The target was the ArnR1-like winged helix-turn-helix domain-containing protein from Candidatus Verstraetearchaeota archaeon.

Target sequence: MPSEMKLTFMQKCIIKYLGQRIPKREEADKNPIPKGEVMEFTMKEMAKAKDTGIKGSAAGTARWPVMFESALKDLVKAGLVKEMKGFLSSKLTLTESGFQTYDQLIKEEQKQ

Starting minibinder, the first template: DKIEIIVFIYFFLQEEIEELLEEEEPDIEELEEIAEILKIMIDELEEIDEEFAEEEDEDLEEIYLMILFYYFLFKIIIEEKREEEEN

Computed backbone of the complex, before any changes:
């Protein structure tokens, strides 16, 4: 069965990067990843796939960060990602369910 | 106040950024100049962020994320244009 909801490409990028960057799952809360790093990875992956959601105008481009925040909020609500607020920057990590989702994503990529 | 200065500069730059994003063939040197300014602003904000880690400011975080976004976007555009010139 897929997860509660089908993950968007953007959401898959977020989970994949976090799963790759967190060295020890038992210490996931001790070494959260800056949101900016996750955003940069996601932007680059979406550009490679030519599925940017960025349309060729300044206004369309400015919507990308809003879409990223919305996608992230959905992952937090689903209990897959944990957001740790700071002064200016938030940091992100995976929950246990988030790591299970990461493992499922990697297995699916290997079969395709 | 350093934060107020950075925010002022960002809103000033935002107009130039929007003009460049509307161009079909933006000047790479202008993109690089703006990216360098954005990088300086990011570095300064990250230094301040480390000093005040126990506080939260949702409006300022939004501005910081936008500065990061435009910086990364310009770096991607510059890289793509350089790859086109090599091929």
């Amino acid at each position: 069965m897929p997860s509660e909801m089908k993950l968007t490409f953007m959401q898959k990028c977020i989970i994949k990067y976090l799963g790759q960057r967190i060295p020890k799952r038992e210490e996931a809360d001790k070494n959260p990843i800056p949101k900016g790093e996750v955003m940069e990875f996601t932007m680059k992956e979406m550009a490679k796939a030519k599925d940017t959601g960025i349309k060729g105008s300044a206004a369309g481009t400015a919507r990308w960060p809003v879409m990223f925040e919305s996608a992230l909020k959905d992952l937090v609500k689903a209990g897959l990602v944990k957001e740790m607020k700071g002064f200016l920057s938030s940091k992100l990590t995976l929950t246990e369910s988030g790591f299970q989702t990461y493992d499922q994503l990697i297995k699916e990529e290997q079969k395709q | 106040d350093k934060i107020e200065i950075i925010v002022f500069i960002y809103f000033f730059l935002q107009e130039e950024i929007e003009e460049l994003l509307e161009e079909e063939e933006p000047d790479i040197e202008e993109l690089e100049e703006i990216a360098e300014i954005l990088k300086i602003m990011i570095d300064e904000l990250e230094e301040i962020d480390e000093e005040f880690a126990e506080e939260e400011d949702e409006d300022l975080e939004e501005i910081y994320l936008m500065i990061l976004f435009y910086y990364f976007l310009f770096k991607i555009i510059i890289e793509e244009k350089r790859e086109e010139e090599e091929n």

All structures and binding effects here were predicted by a model, and experiments might show otherwise.

## Design 1: E18K+D49S

Binder Glu18 lay against target Ala58, while binder Asp49 touched target Leu88 and hydrogen-bonded to its backbone and to Ser89. Predicted binding was essentially unchanged, and the template stayed. Lys18 still reached Ala58, and Ser49 touched Leu88 without the hydrogen bonds, suggesting that these were dispensable here.

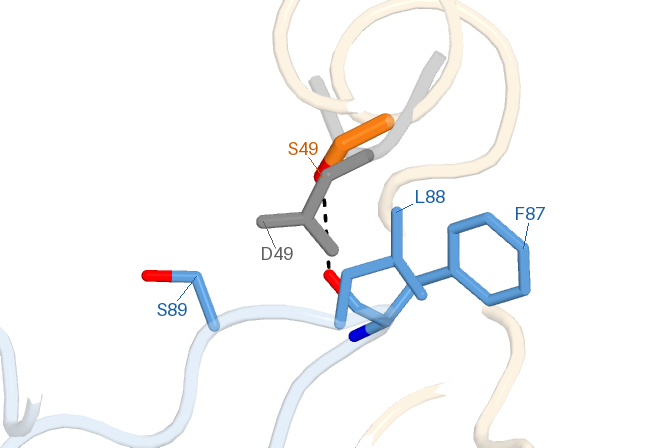
D49S beside target Phe87, Leu88 and Ser89, with the old side chain gray, the new one orange and target residues blue. Only one of the repeated predictions is pictured each time, with dashes for its possible hydrogen bonds; the text follows the consensus of the predictions, so the two can differ.

## Design 2: D49N+L68H

Asp49 was mutated again, along with Leu68, which grazed target Gly36 and Met39. This was a poorer predicted binder and was dropped. Asn49 kept the bond to the Leu88 backbone but not to Ser89, and His68 remained marginal. Binder Phe72 also lost target Met39. Since Ser49 had been tolerated without either bond, a polar histidine near Met39 may have been the problem, though it was not tested alone.

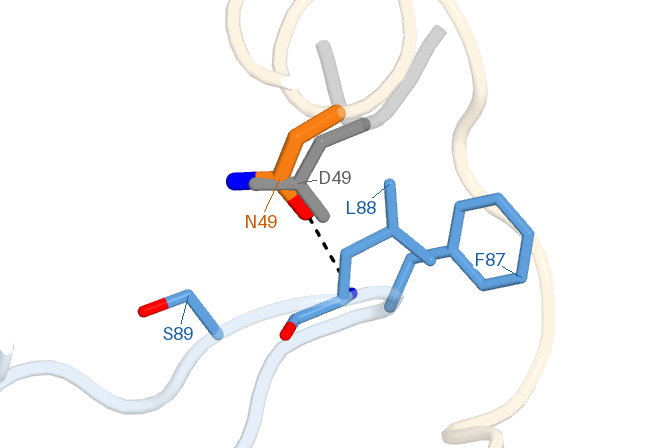
D49N with target Phe87, Leu88 and Ser89.

## Design 3: I77T

Ile77, in the binder's third helix, had no stable contact with the target. The predicted effect was neutral, so the template stood. Thr77 did not engage the target either.

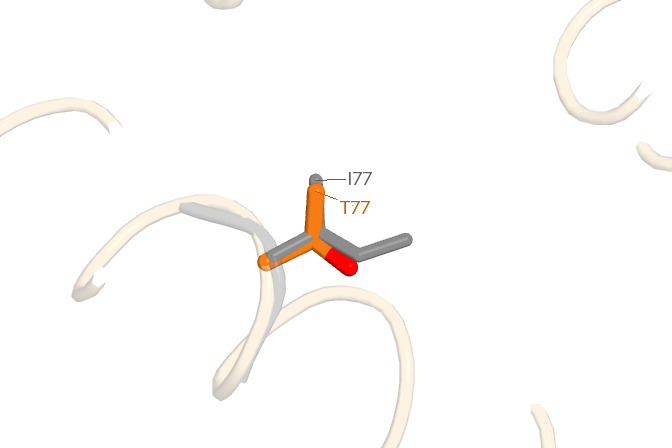
I77T, with no target residue near enough to draw.

## Design 4: I3M+E56W

Binder Ile3 brushed target Phe87, and Glu56, in a binder loop, skimmed target Lys85, Gly86 and Phe87. The pair made little difference to predicted binding and was not kept. Met3 lost touch with the target. Trp56 lay against Leu88 and hydrogen-bonded to its backbone, while binder Leu45 and Asp49 let go of that residue, so the gain and loss may have cancelled.

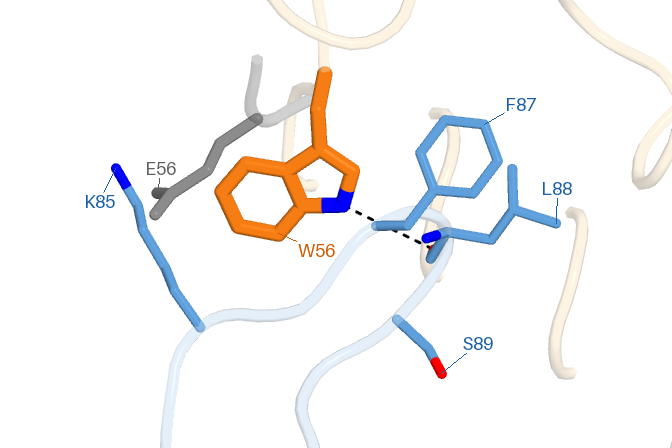
E56W with target Lys85, Phe87, Leu88 and Ser89, the old binder overlaid on the new pose.

## Design 5: E61L+L65T

Binder Glu61 formed salt bridges with target Lys35 and Lys85, hydrogen-bonded to Ser90, touched Leu88 and sat near the like-charged Glu83. Binder Leu65 contacted target Met39 and Glu69. Predicted binding held level, and the template was retained. Leu61 settled against Phe87 and Leu88, while Thr65 made only glancing contacts. Hydrophobic packing and relief from Glu83 perhaps offset the lost polar interactions.

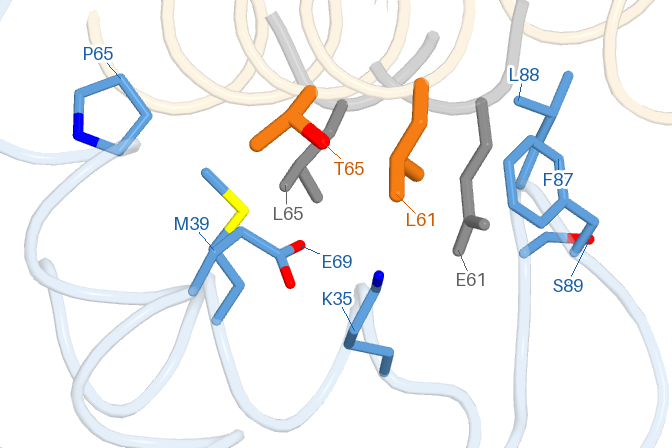
E61L+L65T with target Lys35, Met39, Pro65, Glu69, Phe87, Leu88 and Ser89.

## Design 6: F52W+F72K

Binder Phe52, in the loop, rested on target Phe87, and Phe72, in the third helix, on target Met39, Glu40 and Met43. These mutations were predicted to diminish binding and were discarded. Trp52 hardly reached Phe87. Lys72 gained a salt bridge to Glu40 and kept Met43, but lost Met39. A charge may be a poor substitute for a ring against these methionines, although Trp52 could share the blame.

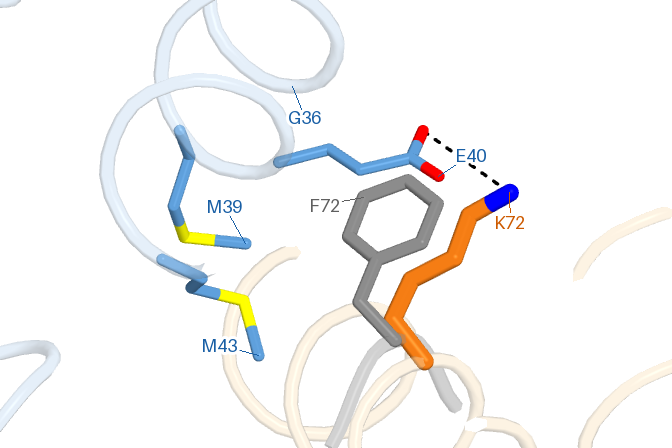
F72K with target Gly36, Met39, Glu40 and Met43.

## Design 7: E56P

Binder Glu56 made only faint contact with target Lys85, Gly86 and Phe87. The mutant was a better predicted binder and became the template. Pro56 fitted against Lys85 and Gly86. Elsewhere, binder Glu22 gained target Ser57 and Glu61 gained Ser89, while binder Glu55, Tyr64 and Leu65 lost their holds on Phe87, Leu88 and Met39, respectively. Proline restricts the backbone and plausibly held the loop in a suitable shape, which tryptophan would not have done.

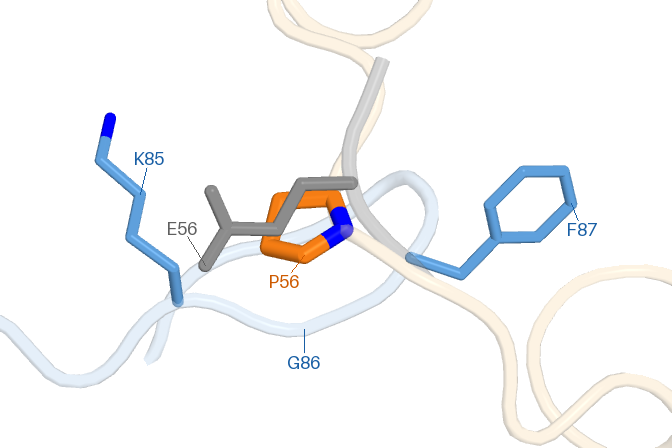
E56P with target Lys85, Gly86 and Phe87.

## Design 8: D57S+M66S

Binder Asp57 touched target Phe87 and shared a backbone hydrogen bond with it, and binder Met66 leaned on target Pro65. No clear change in binding was predicted, and neither mutation was adopted. Ser57 preserved the bond, which needs no particular side chain. Ser66 fell out of contact, hinting that the Met66 contact contributed little.

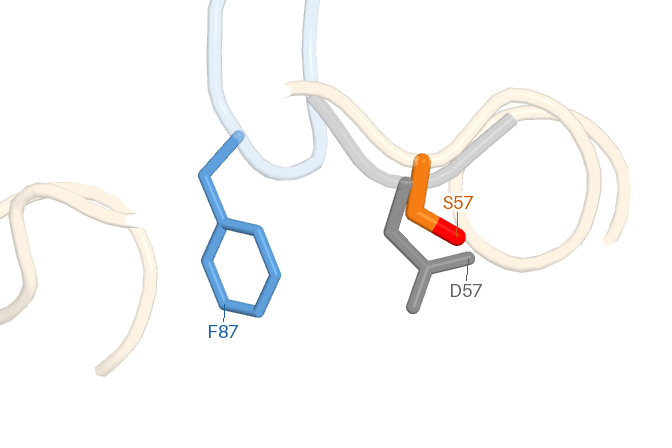
D57S with target Phe87.

## Design 9: D49L+L60I

Binder Asp49 and Leu60 both contacted target Leu88, with Asp49 also hydrogen-bonding to its backbone and to Ser89. The predicted effect was strongly negative, and the design was set aside. Leu49 touched Leu88 without hydrogen bonds, and Ile60 made no lasting contact. Binder Ile3, Leu45 and Pro56 also lost contacts along this target loop. Unlike serine, leucine may have crowded polar groups there, or the branching of isoleucine may have upset the fit; the two could not be separated.

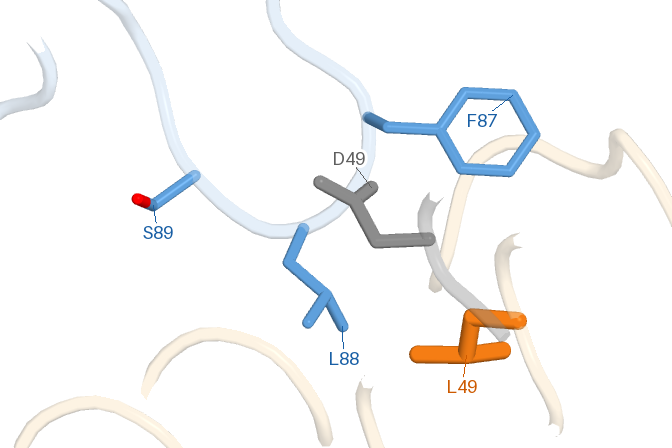
D49L with target Phe87, Leu88 and Ser89.

## Design 10: I3R

In the current template, Ile3 of the binder's first helix sat against target Phe87. Arginine was predicted to diminish binding and was not carried forward. Arg3 only grazed the ring. Methionine had lost this contact without evident cost in an earlier paired change, so a charge in hydrophobic surroundings was the likelier cause.

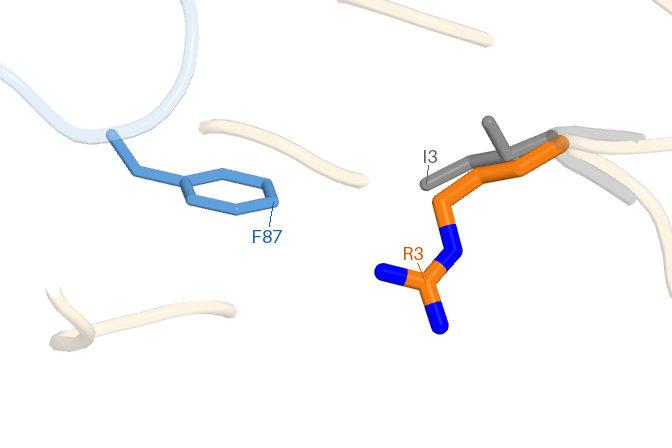
I3R with target Phe87.

## Design 11: F52S+L65M

By now binder Phe52 only skimmed target Phe87, and binder Leu65 contacted target Lys35. The predicted effect was positive, and this design became the template. Ser52 nestled against Phe87, as did binder Leu60, while Met65 spanned Lys35 and Met39. Binder Leu73 lost target Ile54. A small residue may have left room for Phe87, and flexible methionine may have reached further across the target helix, but neither mutation was tested alone.

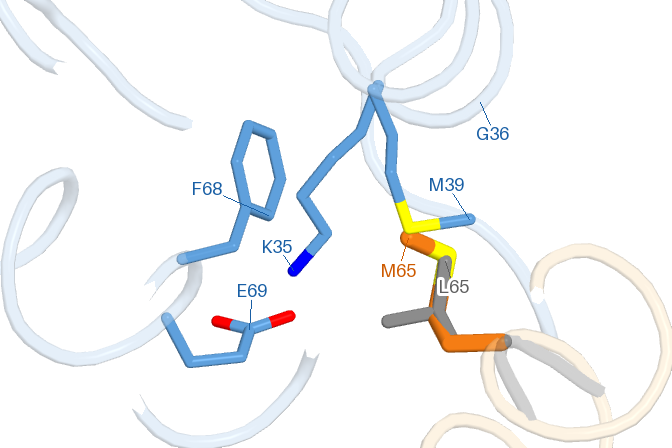
L65M with target Lys35, Gly36, Met39, Phe68 and Glu69.

## Design 12: E55P+E58D

Binder Glu55 lightly touched target Phe87, and binder Glu58 did the same with target Lys85. Predicted binding stayed about the same, as did the template. Pro55 remained peripheral. Asp58 formed a salt bridge with Lys85, possibly worth little because water competes for exposed charges.

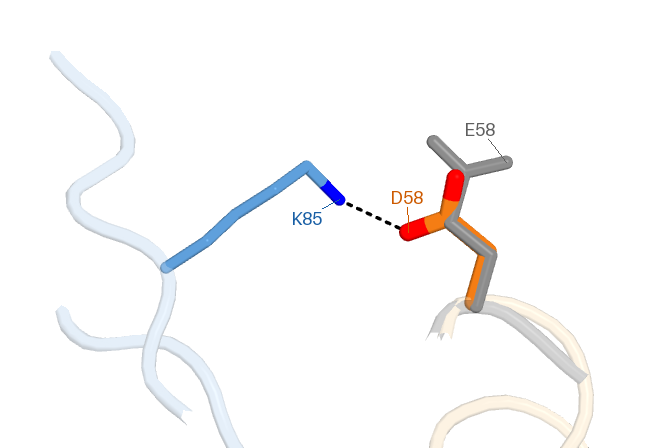
E58D with target Lys85.

## Design 13: E55P

Binder Glu55, at the fringe of target Phe87, was now mutated alone. The predicted effect was negligible, and glutamate was retained. Pro55 scarcely met Phe87, suggesting that the benefit of proline at position 56 was specific to that site.

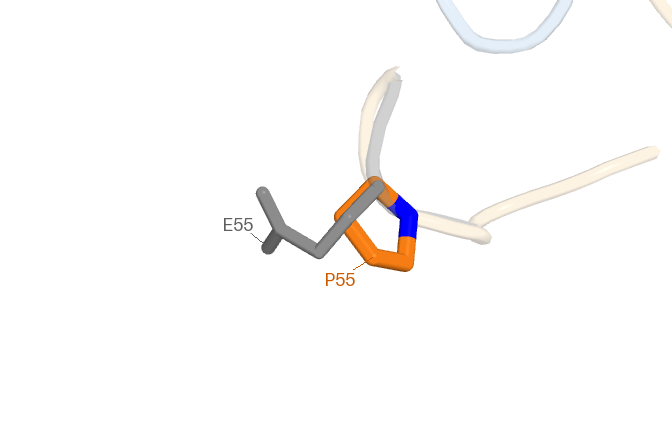
E55P, with no target residue within drawing range.

## Design 14: E16Y

Glu16, in the binder's first helix, made no consistent target contact. Tyrosine was neither a better nor a poorer predicted binder and was not taken up. The ring found no partner, and binder Glu22 lost target Ser57 without apparent cost.

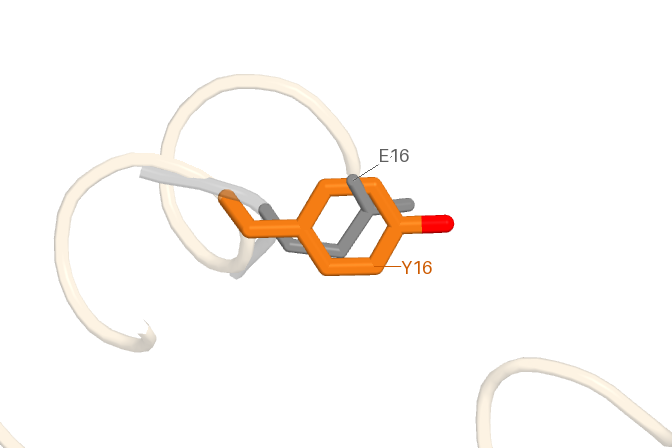
E16Y, with no target residue close enough to show.

## Design 15: I77T

Binder Ile77, still without a regular target contact, was mutated on the newer template. Again predicted binding did not shift appreciably, and isoleucine stayed. Thr77 likewise remained off the interface.

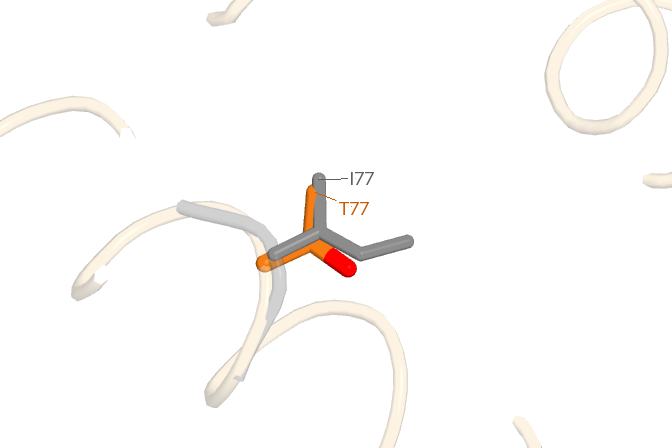
I77T, with no target residue near enough to appear.

## Design 16: Y64F+I77T

Binder Tyr64 lay against target Ser89, while Ile77 had no settled partner. The predicted effect was neutral, leaving the template in place. Phe64 touched both Leu88 and Ser89, binder Leu60 lost Phe87, and Thr77 stayed out of contact. The tyrosine hydroxyl appeared unnecessary.

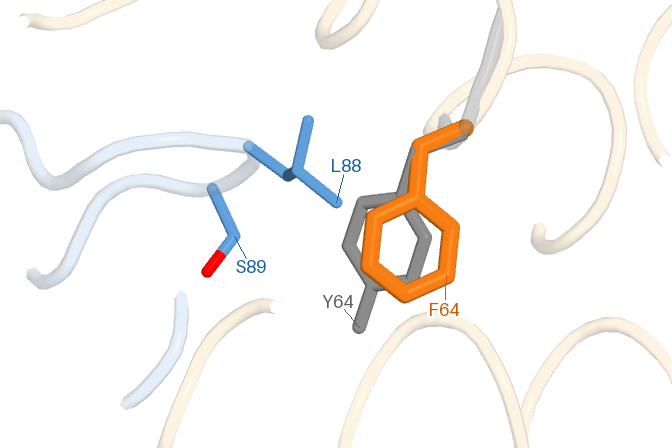
Y64F with target Leu88 and Ser89.

## What the predictions favored

The best design was Design 11, carrying F52S+E56P+L65M. It was a far better predicted binder than the start, with a confidently modelled interface.

Its sequence: DKIEIIVFIYFFLQEEIEELLEEEEPDIEELEEIAEILKIMIDELEEIDEESAEEPDEDLEEIYMMILFYYFLFKIIIEEKREEEEN

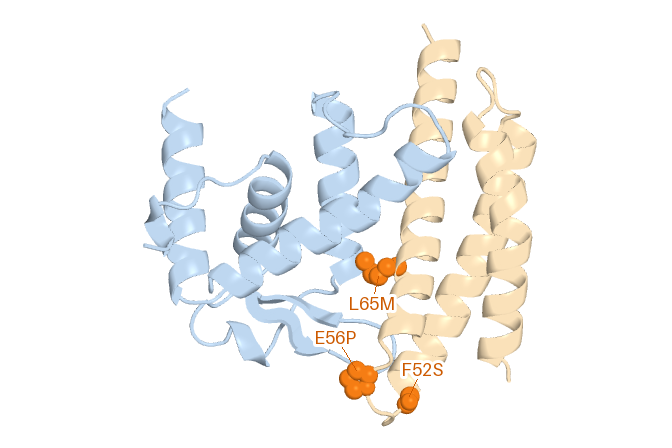
The whole final complex, with the target pale blue, the binder pale orange and side chains changed from the start as orange spheres.

The predictions favored a close fit around the target's Lys85–Ser89 loop. Binder Ile3, Leu45 and Leu60 supplied hydrophobic contacts to Phe87 or Leu88, and Pro56, the only improvement isolated by a single mutation, met Lys85 and Gly86. Position 57 bonded through its backbone. Small polar residues suited positions 49 and 52, and either tyrosine or phenylalanine served at 64. Glu61 paired with target Lys35 and Lys85, although leucine was tolerated there in a double mutant.

On the target's helices, the models favored large nonpolar side chains. Binder Met65, Phe69, Phe72 and Ile76 covered the patch around Met39 and Met43, with Phe69 also reaching Thr61, Trp64 and Pro65. Binder Leu21 and Glu22 held target Ala58. Of these, only positions 65 and 72 were varied, so the others' roles rested on contacts alone.

The predictions argued against arginine at position 3 and against the pairs D49N+L68H, F52W+F72K and especially D49L+L60I. Extra salt bridges brought no evident predicted gain, nor did mutations away from the interface.